# Substitutions in an antibody Fv designed against a DUF5615 protein

The target is a DUF5615 domain-containing protein from Alphaproteobacteria.

Target sequence: MRFLADENVSRLVIERLRDESHDVLSVAETIPGAPDDDILNAADADGRILITEDRDFGEMAVRQRLALRGVILLELDRLANAAEANAVAEVVATHSERLAGNLTRTGGGGRGNLRAR

Starting Fv, with each chain numbered sequentially: VH: QVQLVQSGAEVKKPGESLKISCKGSGYDFTQYSIGWVRQKPGKGLEWVGIIATFAPIIRYSPSFQGLVTFSADKSSSTAYLQWSSLQASDTAIYYCARMGGETYAHGMDVWGQGTTVTVSS VL: QSVLTQPPSASGTPGQRVTISCSGGSSNIGTNDVNWYQQLPATAPKLLIYNNDKRPSGVSDRFSGSKSGTSASLAISGLQSVDEADYFCAAYDPKEARWLFGGGTKLTVL

Predicted starting complex, target first:
């Protein structure tokens, strides 16, 4: 699968997805400081699932049909980066057909799932 | 082989325009950004800015904002740096370098050979 | 305008260990990784150390890096004449929206 990770996504998440043969572009590795609107447009134009820690950005993008390939929202950021990497890998492995057009949360601890309208 | 090959040396007068190129080969051009670095004669390295190749995203260093323009052509795997009006203070070697592709390498892992730009009256 | 501070020169004799310091601030080295570049005479820079202490493939284990607080250090053990070059540290500074480079250290092998 193809992903675009925003600047704050940890190295362990990116490495884990690459170890599972996914195509991951990282804003932190390629163009740090890119504005959120540019990142969103790049994800959509290049057919990538957005990975972000920003709940409001992720929710708005899906609701307004600005992230057609879907958004993975990271919600375990303060506990351990290894736990976050495992959570992302599990979501991708078990929910792969439901990622497109949806907001998918890694911890299941969000206020609910959103779908593209 | 992964390499970046830059266009040849340029001798210009103040006020003239210039566009120099940086062609990538041996890798997926769209997986890396192209950064530009200036080195004035006898001086250190200065960040000019960066262009993504997978989307139209450009970040200029604040001191170069409005002075240079970046572009890239995916089909030819080439990035460009251009000036609309050169000044004598633009005399330097300009390097391109790729950034990205490995989580551990946030720096510039492959560099072009440099393009010497000389601006004199 | 923030800069990374390096000594302008360093020297050693073959076989010795030399260290090159790099000093920055909380908005750059304090929060971001440090890279080191080697520039041999009349050549392009080459990535020598990334992510504070990692070596790219093909870089000798005589080169090592470290970071503590807002400072970084490059160490070269078993000094050789081919190590004579300029060495630059670099770190991203999000407040200045650019990569900062040190002024460079000219290493002479006596």
């Amino acid at each position: 699968m193809r992903f675009l990770a925003d600047e704050n996504v940890s190295r362990l998440v990116i490495e884990r997805l690459r170890d599972e043969s996914h195509d991951v572009l990282s804003v932190a590795e390629t163009i740090p400081g890119a504005p959120d609107d540019d990142i969103l447009n790049a994800a959509d134009a290049d057919g990538r699932i957005l990975i972000t820690e920003d709940r409001d950005f992720g929710e708005m993008a899906v609701r307004q049909r600005l992230a057609l390939r879907g958004v993975i929202l990271l919600e375990l950021d303060r506990l351990a980066n290894a736990a976050e990497a495992n959570a992302v890998a599990e979501v991708v492995a078990t929910h792969s057909e439901r990622l497109a057009g949806n907001l998918t949360r890694t911890g299941g601890g969000g206020r609910g799932n959103l779908r593209a309208r | 082989q992964v390499q970046l090959v830059q266009s040849g040396a340029e001798v210009k007068k103040p006020g003239e325009s210039l566009k120099i190129s940086c062609k990538g080969s041996g890798y997926d051009f769209t997986q890396y950004s192209i950064g530009w670095v200036r080195q004035k004669p006898g001086k250190g390295l200065e960040w000019v800015g960066i262009i993504a190749t997978f989307a139209p995203i450009i970040r200029y260093s604040p001191s170069f904002q409005g002075l240079v323009t970046f572009s890239a052509d995916k089909s030819s795997s080439t990035a460009y740096l251009q000036w609309s009006s050169l000044q004598a203070s633009d005399t330097a070697i300009y390097y391109c370098a790729r950034m990205g592709g490995e989580t551990y390498a946030h720096g510039m892992d492959v560099w072009g050979q440099g393009t010497t730009v000389t601006v004199s009256s | 305008q923030s800069v990374l501070t390096q000594p302008p020169s360093a020297s050693g004799t073959p076989g010795q260990r030399v260290t090159i310091s790099c000093s920055g601030g909380s908005s750059n080295i304090g929060t971001n990784d440090v890279n080191w570049y080697q520039q041999l005479p009349a050549t392009a820079p080459k990535l020598l150390i990334y992510n504070n202490d990692k070596r790219p493939s093909g870089v000798s284990d005589r080169f090592s890096g470290s970071k503590s607080g807002t400072s970084a250090s490059l160490a070269i053990s078993g000094l050789q004449s081919v190590d004579e070059a300029d060495y630059f540290c670099a770190a991203y500074d999000p407040k200045e929206a650019r990569w900062l480079f040190g002024g460079g250290t000219k290493l002479t092998v006596l």

Every structure and binding outcome described here was computed rather than measured.

## Heavy-chain Phe54 to Ile

Heavy-chain Phe54, in CDR-H2, rested against target Leu25, Thr30 and Ala42. With Ile in its place, predicted binding was greatly reduced, and the starting design remained the running best. The mutant could not be placed reliably on the target. Ile is also hydrophobic, but its shorter, branched side chain probably could not cover the surface spanned by the flat ring.

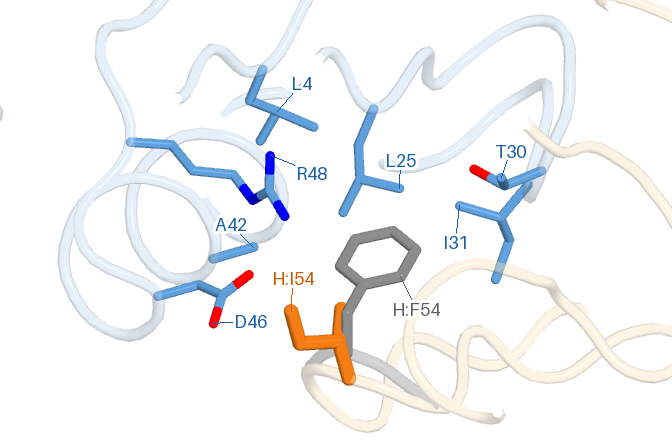
Heavy-chain Phe54 to Ile, overlaid on the earlier pose near target Leu25, Thr30 and Ala42, with the old side chain gray, the new one orange and target residues blue. Only one of the repeated predictions is pictured each time, with dashes for its possible hydrogen bonds; only those that persist from model to model count as bonds in the text.

## Heavy-chain Ser33 to Gly

In CDR-H1, heavy-chain Ser33 lay against target Thr30 and hydrogen-bonded to its backbone. The Gly mutant had far lower predicted affinity and was set aside. No dependable pose emerged. Gly offers no hydroxyl and makes a backbone more flexible, either of which could have loosened the hold on target Thr30.

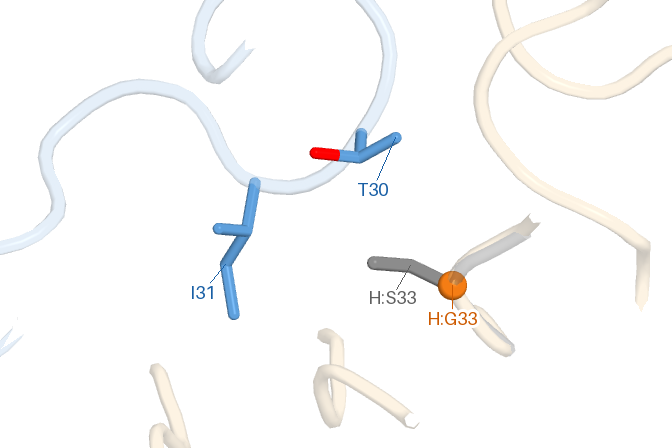
Heavy-chain Ser33 to Gly, overlaid on the earlier pose beside target Thr30 and Ile31.

## Heavy-chain Met99 to Glu

Heavy-chain Met99, at the start of CDR-H3, only grazed target Glu29, Thr30 and Pro32. Its substitution by Glu was computed to be strongly unfavorable and was not kept. The binding mode became uncertain. A carboxylate here may have been poorly hydrated, or repelled by target Glu29.

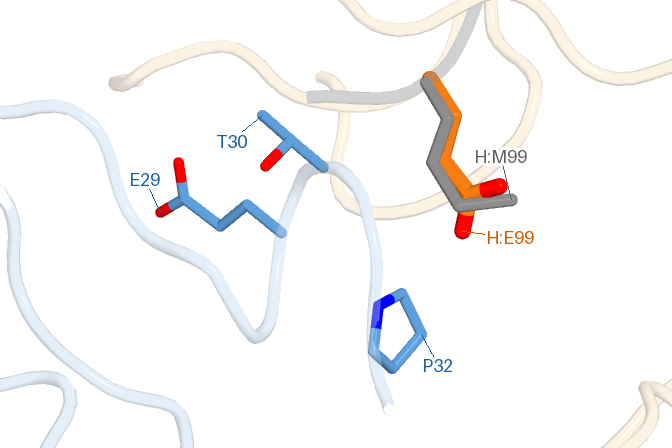
Heavy-chain Met99 to Glu, overlaid on the earlier pose near target Glu29, Thr30 and Pro32.

## Heavy-chain Ser33 to Trp

This mutant put Trp in place of heavy-chain Ser33, the hydrogen-bond partner of target Thr30. Predicted binding was sharply reduced, leaving the running best as it was. The complex had no trustworthy arrangement, perhaps because the indole was too bulky. Taken with the Gly result, this suggested that the site suits a side chain that is both small and able to hydrogen-bond.

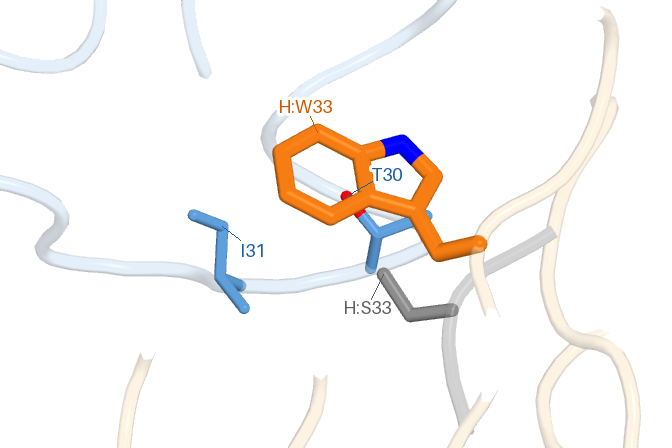
Heavy-chain Ser33 to Trp, shown with target Thr30 and Ile31.

## Heavy-chain Ala55 to Asn

The methyl group of heavy-chain Ala55, in CDR-H2, met Ala42 on a target helix. Asn gave much lower predicted affinity and was dropped. Its contacts could not be established, but a close fit between alanines would plausibly leave little room for an amide that needs polar partners.

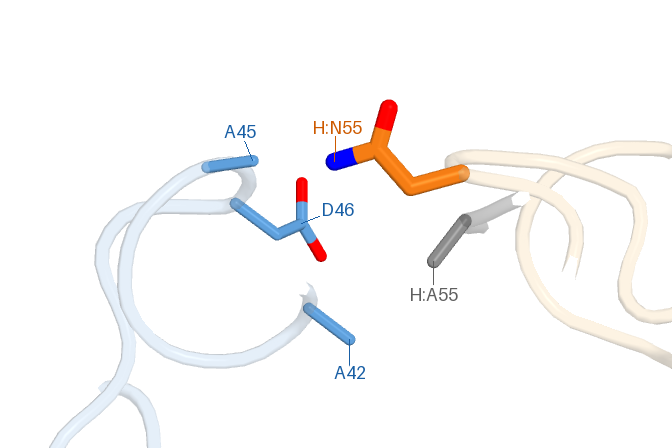
Heavy-chain Ala55 to Asn, overlaid on the earlier pose near target Ala42, Ala45 and Asp46.

## Heavy-chain Ile57 to Trp

Further along CDR-H2, heavy-chain Ile57 sat against target Ile31 and Asp38. Replacing it with Trp was computed to be highly unfavorable, so Ile stayed. The mutant lacked a well-defined pose. The rigid rings may not have fitted between the target's loop and helix, where a compact aliphatic group did.

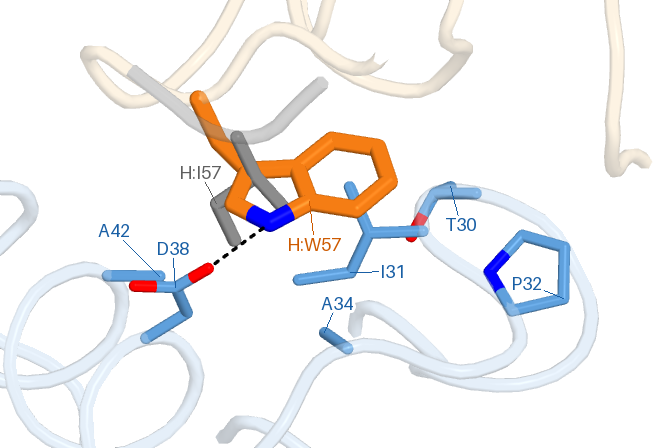
Heavy-chain Ile57 to Trp, shown with target Ile31, Asp38 and Ala42.

## Heavy-chain Gly100 to Pro

Heavy-chain Gly100, in CDR-H3, shared a backbone-to-backbone hydrogen bond with target Glu29. Pro greatly reduced predicted binding, and the starting design was still the running best. No reliable complex was obtained. Pro has no amide hydrogen and restricts backbone angles, so it may have disrupted that bond or a loop shape requiring Gly.

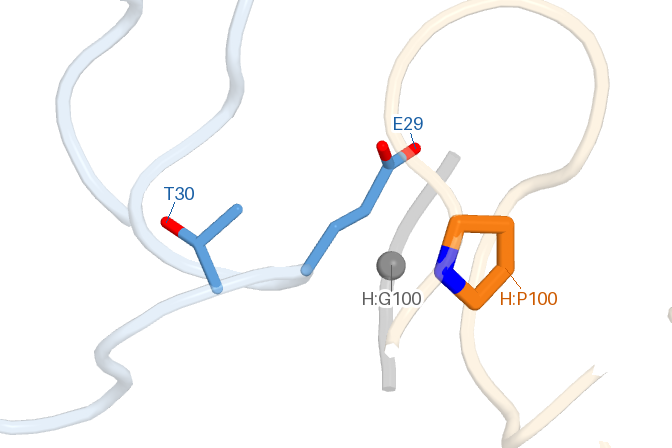
Heavy-chain Gly100 to Pro, shown with target Glu29 and Thr30.

## Heavy-chain Glu102 to Gly

Heavy-chain Glu102, also in CDR-H3, made only glancing contact with target Arg18 and Glu29. Predicted binding was improved with Gly, and this mutant became the running best. The backbone of heavy-chain Gly102 now hydrogen-bonded to target Glu29, while heavy-chain Thr103 stopped packing against target Glu15. Removing a negative charge and freeing the backbone probably let the loop approach the target's carboxylate.

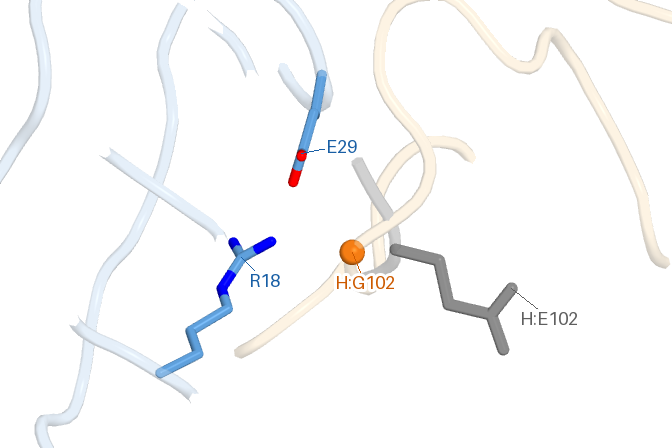
Heavy-chain Glu102 to Gly, shown with target Arg18 and Glu29.

## Heavy-chain Phe54 to Leu and Gly102 to Asn

This mutant combined heavy-chain Phe54 to Leu with heavy-chain Gly102 to Asn. In the running best, the Phe touched target Leu25 and Thr30, and the Gly backbone bonded to target Glu29. Predicted affinity was far lower, and neither substitution was retained. The pose was unresolved, and the two effects could not be separated, although the result agreed with the earlier suggestion that heavy-chain position 54 favors a ring.

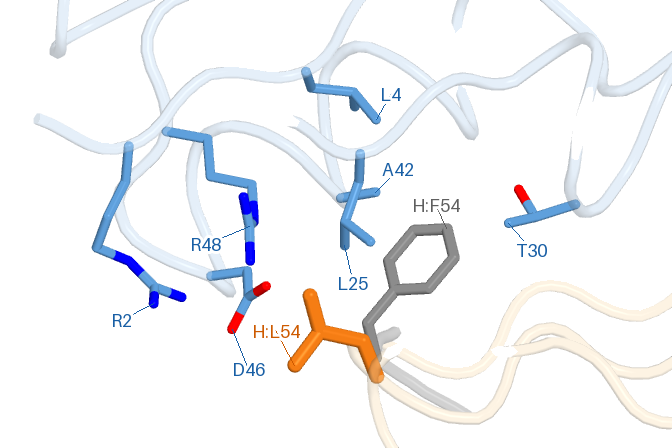
Heavy-chain Phe54 to Leu, overlaid on the earlier pose near target Leu4, Leu25, Thr30 and Ala42.

## Heavy-chain Thr30 to Asp

The binder has its own Thr30, in heavy-chain CDR-H1, and it just brushed target Leu25. Changing it to Asp was computed to be unfavorable, and the running best stood. Asp made the same marginal contact, so the contacts did not explain the loss.

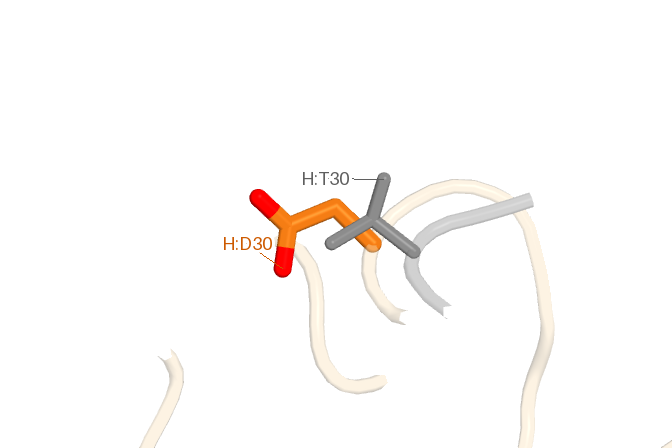
Heavy-chain Thr30 to Asp, with no target residue close enough to be drawn.

## Heavy-chain His106 to Gln

Heavy-chain His106, in CDR-H3, had no consistent contact with the target. Gln raised predicted affinity and joined heavy-chain Gly102 in the running best. It lay against target Ala28 and hydrogen-bonded to that residue's backbone, which its flexible amide could perhaps reach more easily than the His ring. The loop's other contacts shifted too: heavy-chain Met99 now packed against target Glu29, and heavy-chain Gly102 lost its hydrogen bond.

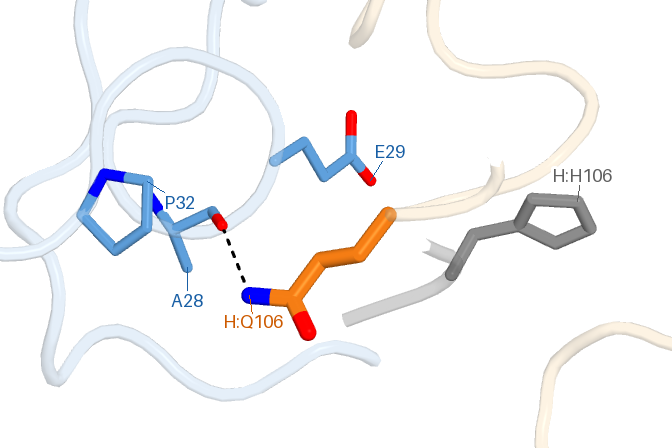
Heavy-chain His106 to Gln, shown with target Ala28, Glu29 and Pro32.

## Heavy-chain Met99 to Asn

With heavy-chain Met99 now resting on target Glu29, this mutant replaced it with Asn. Predicted binding was reduced, so Met was kept. Asn scarcely reached target Glu29 and Thr30, and heavy-chain Gln106 lost its hold on target Ala28. New packing of heavy-chain Gln31 on target Leu25 and heavy-chain Ile57 on target Ala42 evidently did not compensate. Since both Glu and Asn had fared poorly, the long, nonpolar Met may have helped to support the loop.

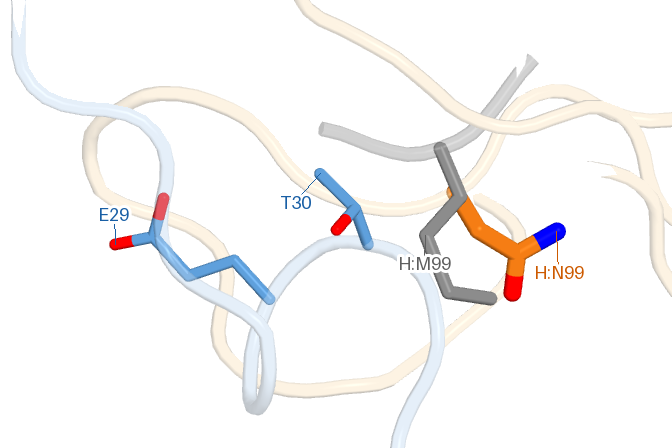
Heavy-chain Met99 to Asn, shown with target Glu29 and Thr30.

## Heavy-chain Arg59 to His

Heavy-chain Arg59, in CDR-H2, lay along target Ile31 and Gly33 and hydrogen-bonded to the latter's backbone. The substitution to His was computed to be very unfavorable and was discarded. The mutant's position on the target was uncertain. His was probably too short to provide both the packing and the hydrogen bond.

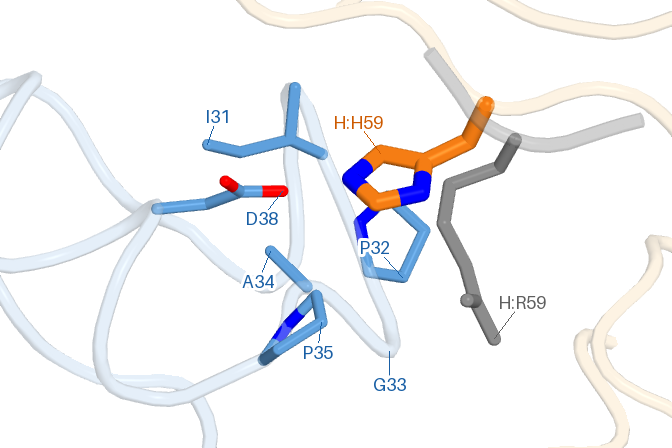
Heavy-chain Arg59 to His, shown with the target loop from Ile31 to Pro35 and with target Asp38.

## Heavy-chain Gly101 to Arg and Thr103 to Asp

Two CDR-H3 substitutions came together, heavy-chain Gly101 to Arg and Thr103 to Asp. Neither original residue touched the target consistently in the running best. Predicted binding was improved, and both were carried forward.

Heavy-chain Arg101 packed against target Glu29, where its positive charge may have helped. However, it also lay near target Arg18, and heavy-chain Asp103 lay near target Glu15; such like-charge pairings do not explain a gain. Elsewhere, heavy-chain Phe54 left target Thr30 and gained target Leu4 and Asp46, while heavy-chain Ile57 reached target Ala42. Heavy-chain Met99 lost its packing on target Glu29, and heavy-chain Gln106 lost its hydrogen bond. The benefit may have come from this wider reseating, and neither substitution could be credited alone.

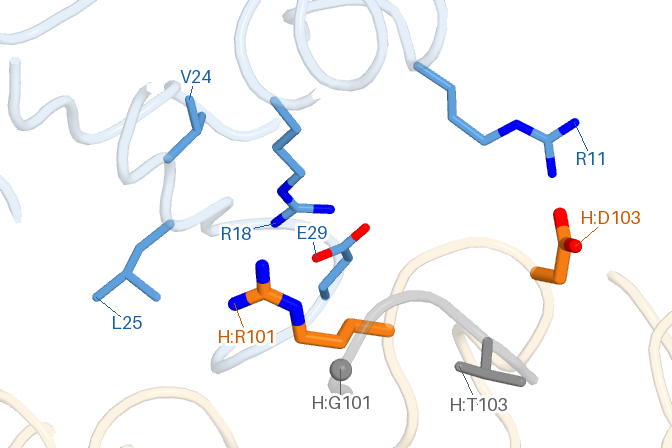
Heavy-chain Gly101 to Arg and Thr103 to Asp, with the old binder overlaid on the new pose near target Arg11, Arg18 and Glu29.

## Heavy-chain Gly100 to Ser and light-chain Tyr92 to Pro

This mutant paired heavy-chain Gly100 to Ser with light-chain Tyr92 to Pro. By now the Gly only skimmed target Glu29, whereas the Tyr, in CDR-L3, packed against target Pro32 and hydrogen-bonded to its backbone. Predicted affinity was much lower, and the running best was unchanged. No credible pose remained. Losing an aromatic ring against a proline could have been costly, but so could constraining CDR-H3, and the pair did not distinguish these possibilities.

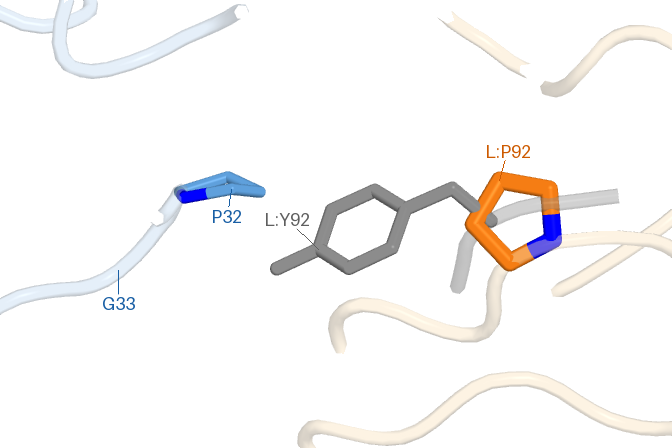
Light-chain Tyr92 to Pro, shown with target Pro32 and Gly33.

## The resulting design

The overall best carried four heavy-chain substitutions, all in CDR-H3: Gly101 to Arg, Glu102 to Gly, Thr103 to Asp and His106 to Gln. Its predicted binding was greatly improved over the start, and its interface was modelled with moderate confidence. In that model, the heavy-chain Gly102 backbone again hydrogen-bonded to target Glu29, and heavy-chain Gln31 bonded to target Asp23.

Final sequence: VH: QVQLVQSGAEVKKPGESLKISCKGSGYDFTQYSIGWVRQKPGKGLEWVGIIATFAPIIRYSPSFQGLVTFSADKSSSTAYLQWSSLQASDTAIYYCARMGRGDYAQGMDVWGQGTTVTVSS VL: QSVLTQPPSASGTPGQRVTISCSGGSSNIGTNDVNWYQQLPATAPKLLIYNNDKRPSGVSDRFSGSKSGTSASLAISGLQSVDEADYFCAAYDPKEARWLFGGGTKLTVL

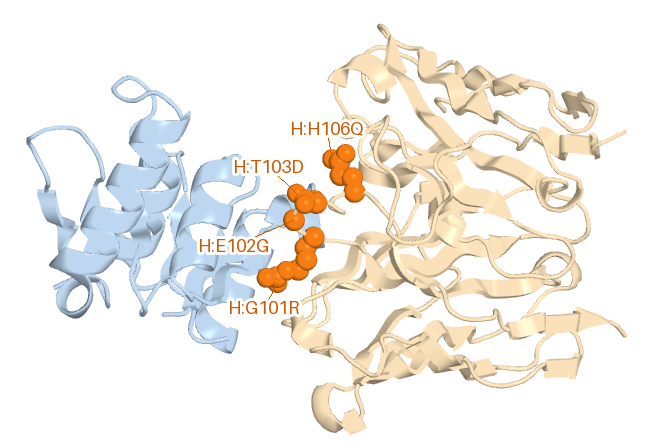
The whole final complex, with the target pale blue, the binder pale orange and the side chains that differ from the start as orange spheres.

## What this target wants from a binder

The predictions favored a close fit around target Thr30 to Gly33. Small, polar heavy-chain Ser33 and long heavy-chain Arg59 hydrogen-bonded to this backbone, while heavy-chain Ile50, Ala52 and Ile57 surrounded target Ile31. The aromatic light-chain Tyr92 and Trp99 covered target Pro32. Beside this stretch, the predictions favored an aromatic ring at heavy-chain position 54, against target Leu4, Leu25, Ala42 and Asp46, and a small nonpolar residue at position 55.

The predicted gains all came from CDR-H3, near target Glu29. The favored heavy-chain residues there were Met99, Gly100, Gly102 and Gln106, with Arg101 and Asp103 supported only as a pair.

In the heavy chain, the predictions argued against bulky rings at positions 33 and 57, removing the side chain at 33, replacing the ring at 54 with an aliphatic group, and shortening Arg59. They also disfavored Asn at 55, polar or acidic residues at 99, Pro at 100 and Asp at 30.